Mutations in a minibinder against Allobaculum flavodoxin

The target is flavodoxin from Allobaculum, with the sequence: MNIQIVYFSASGITAKAARRLGDLTNSPVFEIEPAVPYTASDLDWTNKTSRSTLEMKKPMAPVDVKTLPDHLDCDTLLIGFPVWWYQAPSIINTFLSKVDTAGMKVAPFITSGGSGMEGVESQLERNFPKIDWKQGLRITPQTTDAQLNAWIESLN

The starting minibinder has the sequence: MKKIADLSDKELDEKVKLISVEMKKVIGIDPPKDMLRDYLRRIGSGEAQARSKDFQKILKKFFQ

Structure prediction before any mutation:
């Protein structure tokens, strides 16, 4: 199994989970960054007109990405993000629209939303039906290394 | 907002329901309950701050 980890993180929680997975699997980790960084005001979803709130009204509209990886040389892609408004953040949809996942198994991991994984998985499958989606995992501080390893092994 | 940090899980769930209703009335958004719950926990622990004036006013109604 040749793994690549990619992630978007707004508060650092997903970044920590992605680094943990990278260390556990000895696999490369790539951050998906917006071309224009989010400010704290942009992330204030309690404001009806904040940047993140407006983005999630049209989640498939493009969000400019700072850089794309030159090449995803893997058979297994792990893609991590927080759950925004029951969904993957718009930048995840943009990233997946711009990279070639042919021949890859793709599995999401999320770091928020206790009830959000099934809805997130259904939406990703609907939006990207040609991707070979595998079962995702919600990662919390209580998630053990044994649980992470069992999930990774299930992707074989 | 020390009182948020002292809530039991049950008390926090009750506050999430009440605050959701007020957010819809005052701000016009109806957030996922787990999204609001997580945000309140982070505010209580000092990992986040309520930034919008409308949301600050709502919190003041429930956490004095």

All structures and effects on binding described here are computed, not measured.

The first mutant of the binder, D34->N + M35->L, is predicted to impair binding. In the starting design, which remains the reference, both residues lie in helix 2, with D34 against target G113 and M35 against target W45 and W85. The mutant cannot be placed reliably on the target. Branched leucine may fit the tryptophans less well than flexible methionine, but its effect cannot be separated from the loss of charge at position 34.

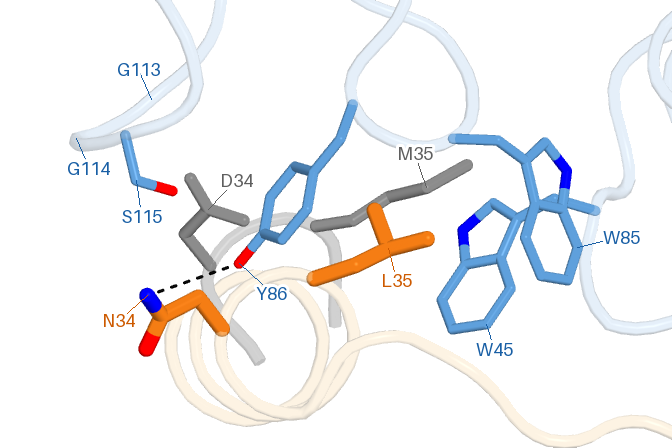
D34->N + M35->L near target W45, W85 and G113, with old side chains in gray, new ones in orange and target residues in blue. These views use one predicted model apiece and draw its polar contacts as dashes; the text follows the consensus of the predictions, so the two can differ.

In predicted binding, D30->P + R42->I + F55->M leaves the binder far inferior to the reference. Originally, loop residue D30 grazes target W85, R42 of helix 2 grazes target S11, and F55 of helix 3 rests on target T46. No dependable complex emerges for the mutant, possibly because proline restricts the loop or because T46 loses an aromatic partner.

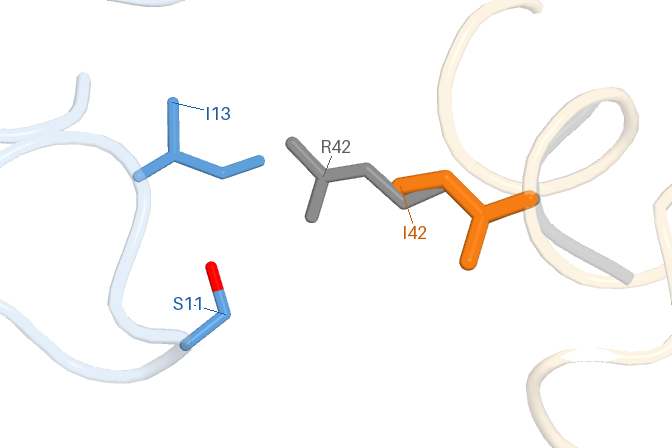
R42->I near target S11 and I13, with the mutant laid onto the reference pose.

Per the model, D34->G + L36->V + R42->D probably lowers affinity. All three positions belong to helix 2, where D34 meets target G113, L36 meets target W45 and R42 lies at the edge of contact with target S11. The new contacts are uncertain. Glycine, valine and aspartate are all relatively poor helix formers, so the helix itself may suffer.

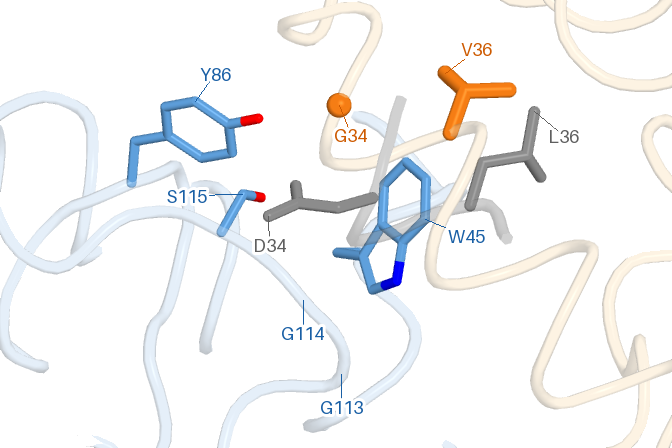
D34->G + L36->V near target W45, G113 and S115.

I27->S + D30->I is expected to impair binding severely. In the reference, I27 of helix 1 makes only slight contact with target T46 and K48, as D30 does with target W85. The mutant has no well-defined placement, and the loss of such marginal contacts does not explain so large a decline.

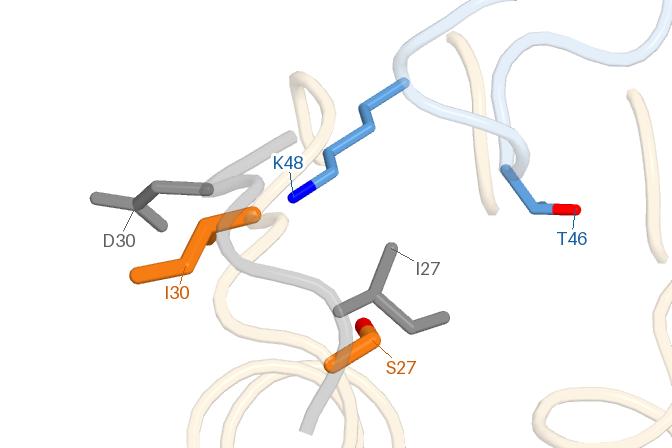
I27->S + D30->I near target T46 and K48.

D30->G + L36->Y puts the binder far below the reference in modelled binding. The mutations remove the loop side chain that brushes target W85 and put a larger ring where leucine lies on target W45. A looser loop or crowding at W45 could be responsible, but the mutant's position is too uncertain to tell.

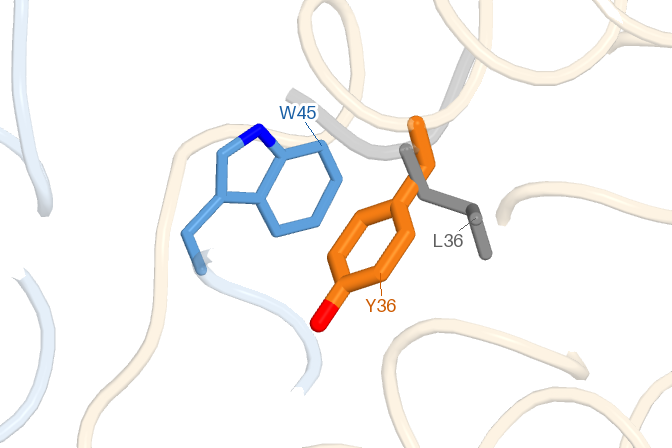
L36->Y beside target W45.

Computed affinity falls with D34->E + F55->L. Glutamate lengthens the acidic side chain next to target G113, while leucine replaces the ring that covers target T46. The model does not settle on a bound arrangement, so a poorer fit at either site is only an inference.

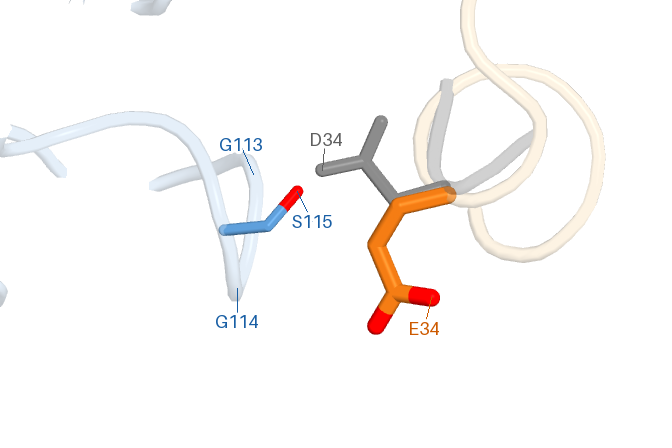
D34->E near target G113, G114 and S115, with the mutant superposed on the reference pose.

D34->S + Y39->L is predicted to improve binding. Where D34 lies against target G113, S34 contacts target G114 and forms a hydrogen bond to target S115. Further along helix 2, L39 keeps the tyrosine's contact with target W45 but not with T46, and binder M35 gains a contact with target W84. A small hydroxyl plausibly suits the glycine-rich target loop, although the leucine may contribute too. Both mutations are carried forward in the new reference.

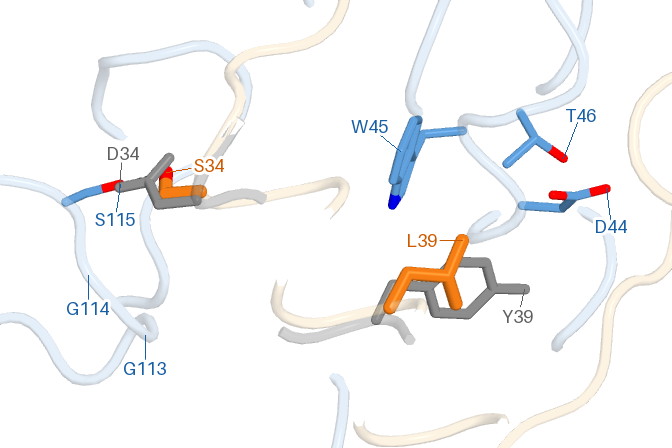
D34->S + Y39->L near target W45, T46, G114 and S115.

In terms of predicted binding, S34->M + F55->Q is far inferior to this reference. Methionine cannot reproduce the serine's hydrogen bond to target S115 and needs more room beside target G114. Glutamine substitutes a polar amide for the ring on target T46. Either change could explain why no reliable complex is obtained.

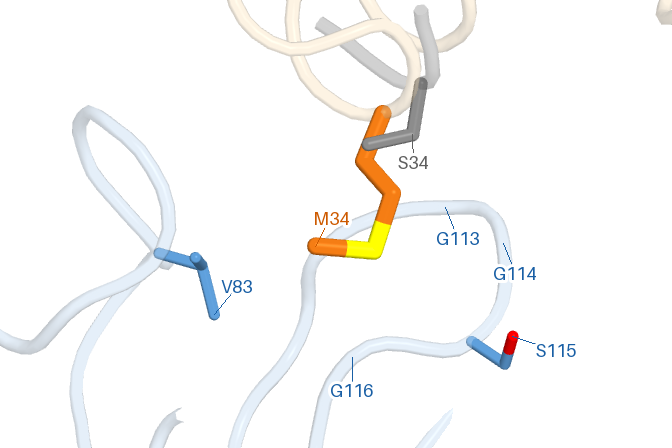
S34->M near target V83 and G113 to G116.

According to the model, K33->S + L36->I probably lowers affinity sharply. K33 has no consistent target contact and S33 only skims target Y86, while position 36 stays against target W45. The contacts therefore do not account for the result. One possibility is that serine and beta-branched isoleucine support helix 2 less well than the residues they replace.

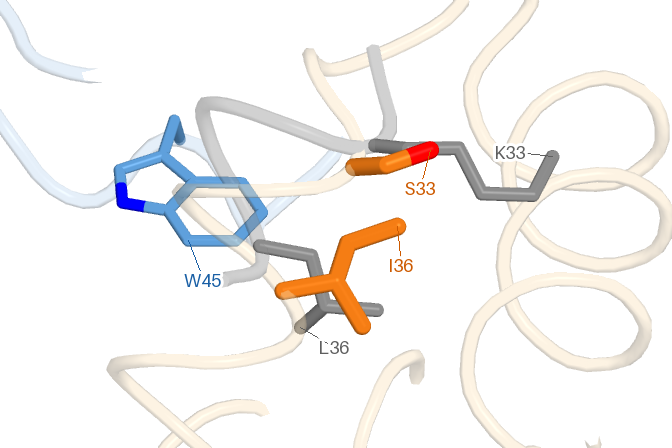
K33->S + L36->I with target W45.

I29->L + P31->Q + L36->Y is expected to improve binding greatly. The binder shifts on the target. Whereas loop residue I29 contacts target W45, T46 and K48, L29 lies against target M56, K57 and W85. Q31 retains the proline's contacts with target W45 and W85, and Y36 retains the leucine's contact with W45. Binder I27 now rests on target T46 and W85 and makes a backbone hydrogen bond to target K57. In exchange, binder M23, P32 and M35 lose contact with target W45, W85 and W84, respectively.

Replacing the rigid proline and changing the branching at position 29 may let the loop reach the nonpolar surface offered by the target's methionine and the stem of its lysine. No mutation can be credited alone, and the poor showing of L36->Y alongside D30->G suggests that its context matters. All three mutations enter the reference.

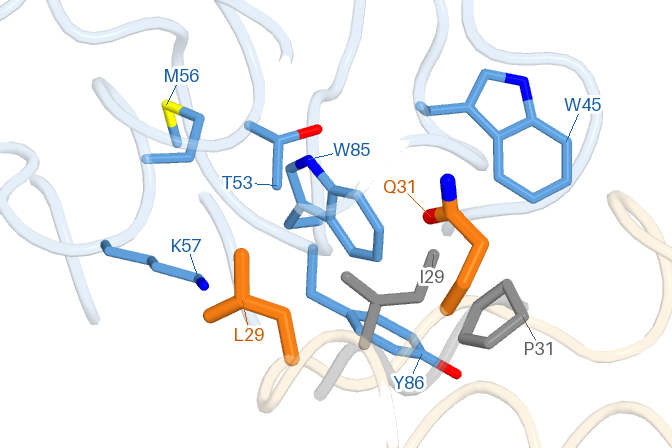
I29->L + P31->Q near target W45, M56, K57 and W85, with the previous binder laid onto the new pose.

For modelled binding, L29->I + R51->Y + F55->L ranks far beneath the reference. The mutations alter the leucine on target M56, K57 and W85, a loop arginine that just reaches target D44, and the phenylalanine on target T46. The mutant's placement is unresolved. The result is consistent with a preference for leucine at position 29 in the shifted pose, but F55->L also appears in an earlier unfavorable mutant.

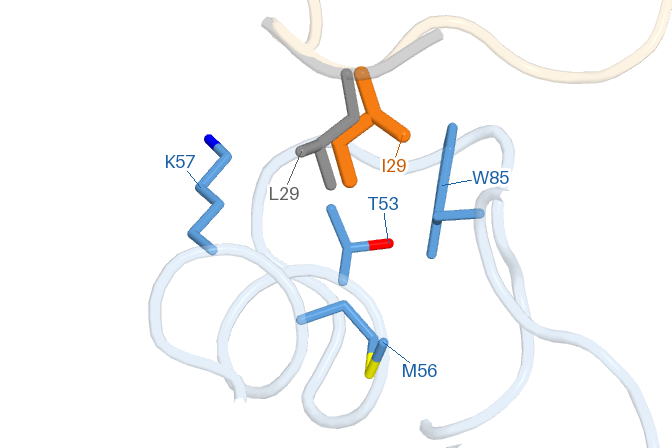
L29->I near target T53, M56, K57 and W85, with the mutant overlaid on the reference pose.

L29->Y + M35->Q + Y36->V causes a large drop in computed affinity, and no trustworthy pose is found. Tyrosine may be too bulky for the site that L29 occupies among target M56, K57 and W85. M35 and Y36 both cover target W45, so making one polar and the other small may also leave that indole less well buried.

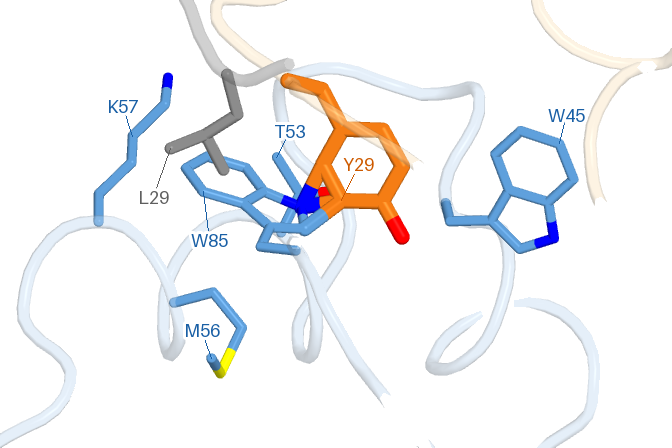
L29->Y near target W45, M56, K57 and W85.

M1->K + K57->E is predicted to make essentially no difference to binding. Neither the binder's N-terminal residue nor its own residue 57, in helix 3, contacts the target steadily before or after mutation. Binder D54 gains a contact with target K48 without evident benefit, and the mutations are not kept.

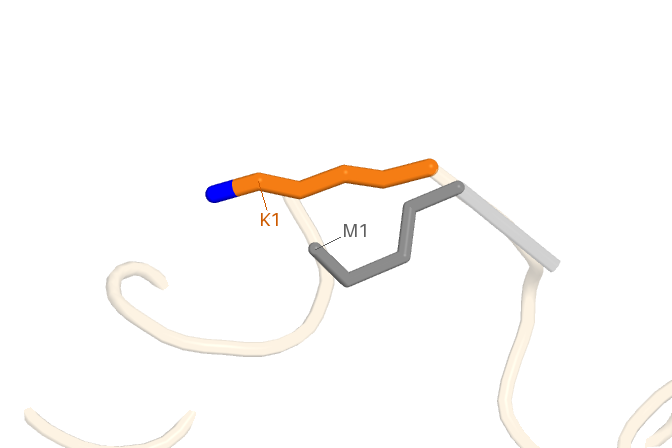
M1->K, with no target residue close enough to be drawn.

In expected binding, D30->G + Q31->I makes the binder much poorer than the reference. D30 lies against target Y86, whereas G30 has only glancing contact with target W85 and Y86. I31 still meets target W45 and W85, but binder I27 loses W85. Added hydrophobicity at position 31 is thus not sufficient here, perhaps because the pair changes the shape or flexibility of the loop.

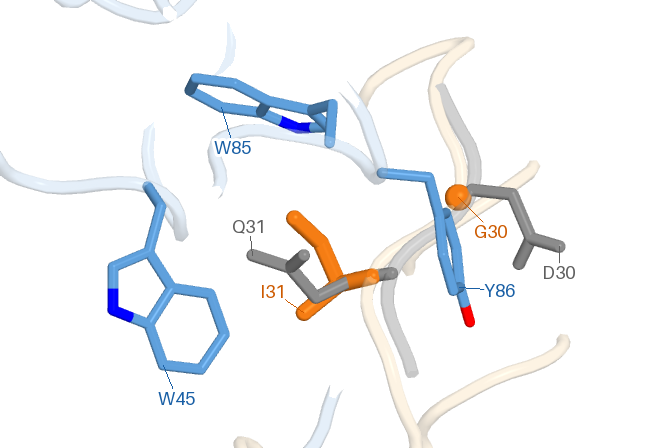
D30->G + Q31->I near target W45, W85 and Y86.

Per the model, S8->T + Q31->L probably lowers affinity substantially. S8 has no regular target partner, while Q31 contacts target W45 and W85. The mutant cannot be positioned with confidence. Position 31 is the likelier cause, since it lies in the interface and again receives an aliphatic side chain, though an indirect effect of T8 is not excluded.

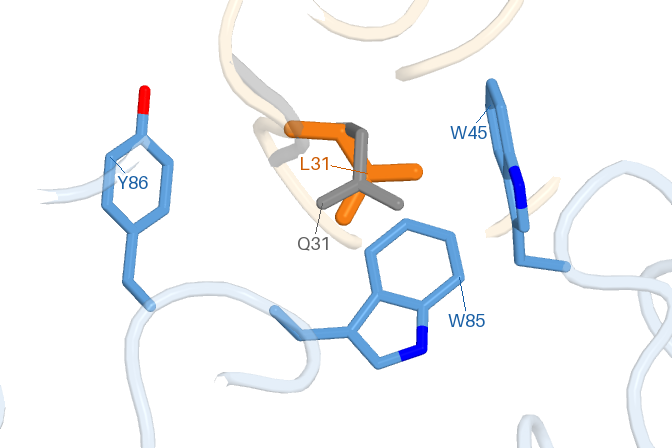
Q31->L near target W45, W85 and Y86, with the mutant laid onto the reference pose.

P32->A + M35->F is predicted to impair binding strongly. The proline's packing against target Y86 gives way to a backbone hydrogen bond from A32, and F35 reaches target T46 in addition to W45. However, the binder moves, and its Q31, Y36 and L39 all lose contact with target W45. The rigid phenyl ring may displace these neighbors, or the loop may depend on the proline for its shape.

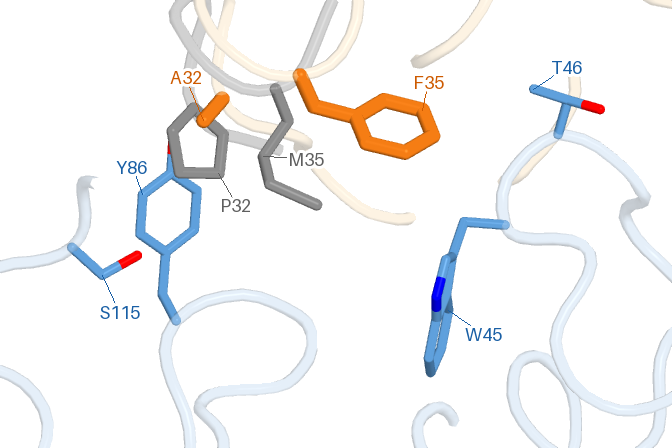
P32->A + M35->F near target W45, T46, Y86 and S115.

In predicted binding, K10->A + F62->Y makes the binder superior to the reference. Position 10 in helix 1 and position 62 in helix 3 have no persistent target contact in either design, so the contacts offer no explanation. An indirect effect on the fold is conceivable, since alanine favors helices and tyrosine tolerates exposure better than phenylalanine. Both mutations join the reference.

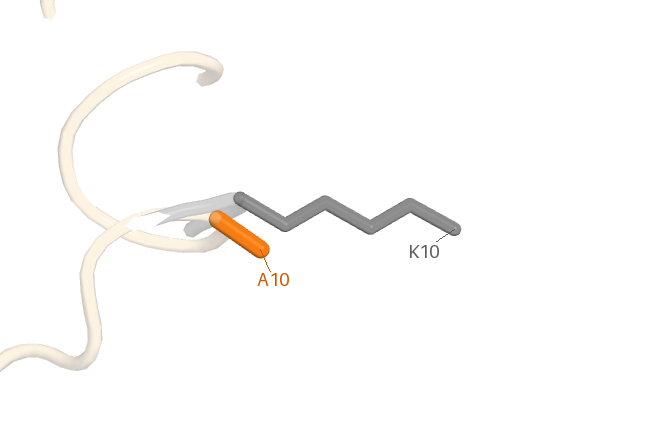
K10->A, with no target residue near enough to show.

Modelled affinity decreases with Y36->W + L39->E. Both positions keep their contact with target W45, W36 also reaches target T46, and binder I27 gains target K48. At the same time, target T46 loses its contact with binder M23 and a hydrogen bond from binder S52. The larger indole may disturb these partners, and a carboxylate is probably a poorer match than leucine for the face of W45. The reference is unchanged.

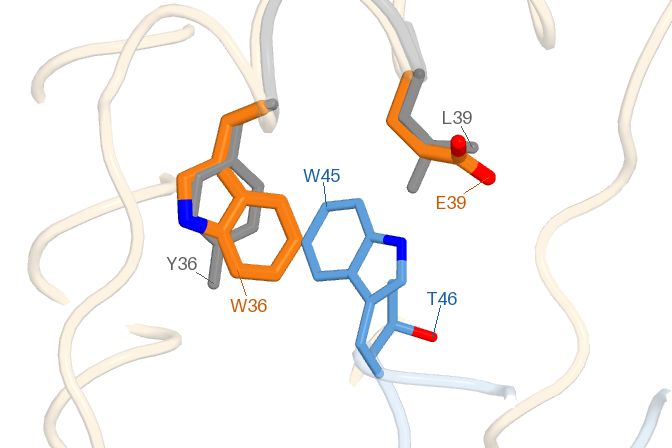
Y36->W + L39->E near target W45 and T46.

Q31->Y + S52->Q is expected to weaken binding greatly. In the reference, Q31 contacts target W45 and W85, and loop residue S52 hydrogen-bonds to the backbone and side chain of target T46 while touching target N47. The mutant yields no credible bound structure. Both replacements are larger and may not fit these closely packed sites.

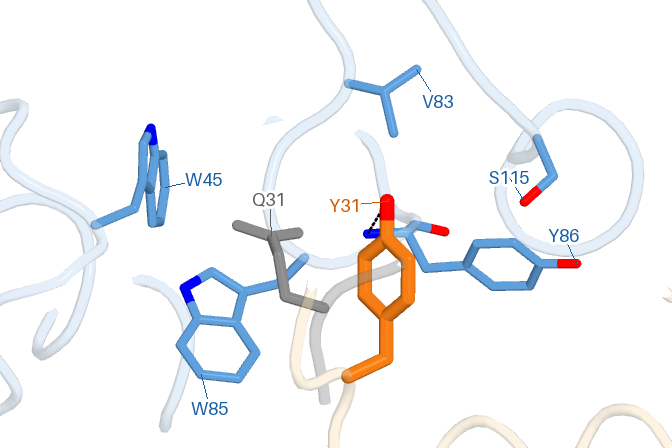
Q31->Y near target W45, W85 and Y86.

The best design overall carries K10->A + I29->L + P31->Q + D34->S + L36->Y + Y39->L + F62->Y. It is predicted to bind far better than the starting design, and its interface is modelled with confidence. Its sequence is: MKKIADLSDAELDEKVKLISVEMKKVIGLDQPKSMYRDLLRRIGSGEAQARSKDFQKILKKYFQ

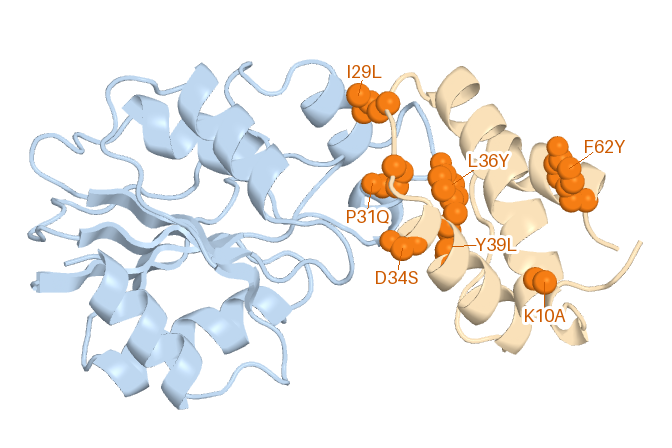
The final complex, with the target in pale blue, the binder in pale orange and side chains that differ from the start as orange spheres.

The predictions favor a binder that covers the target's aromatic loop residues W45, W85 and Y86 and surrounds T46. In and just before the binder's loop between helices 1 and 2, they favor aliphatic I27 and L29, which together engage target T46, M56, K57 and W85, glutamine at position 31 against both tryptophans, and D30 and P32 against Y86. In helix 2, they favor flexible M35, aromatic Y36 and aliphatic L39 around target W45. A small serine is preferred at binder position 34, although its hydrogen bond to target S115 is not among the main final contacts. Binder M23 and F55 supply nonpolar surface for target T46, the small hydroxyl-bearing S52 hydrogen-bonds to it, and acidic binder D54 forms a salt bridge with target K48.

The predictions disfavor mutants that replace binder D30, M35 or F55, exchange Q31 for an aliphatic or aromatic residue, put a beta-branched residue or tryptophan at position 36, place an acid at position 39, or enlarge S34 or S52. Because every mutant combines mutations, these preferences are inferred from combinations. New contacts do not improve predicted binding in the mutants that also give up several partners of target W45 or T46.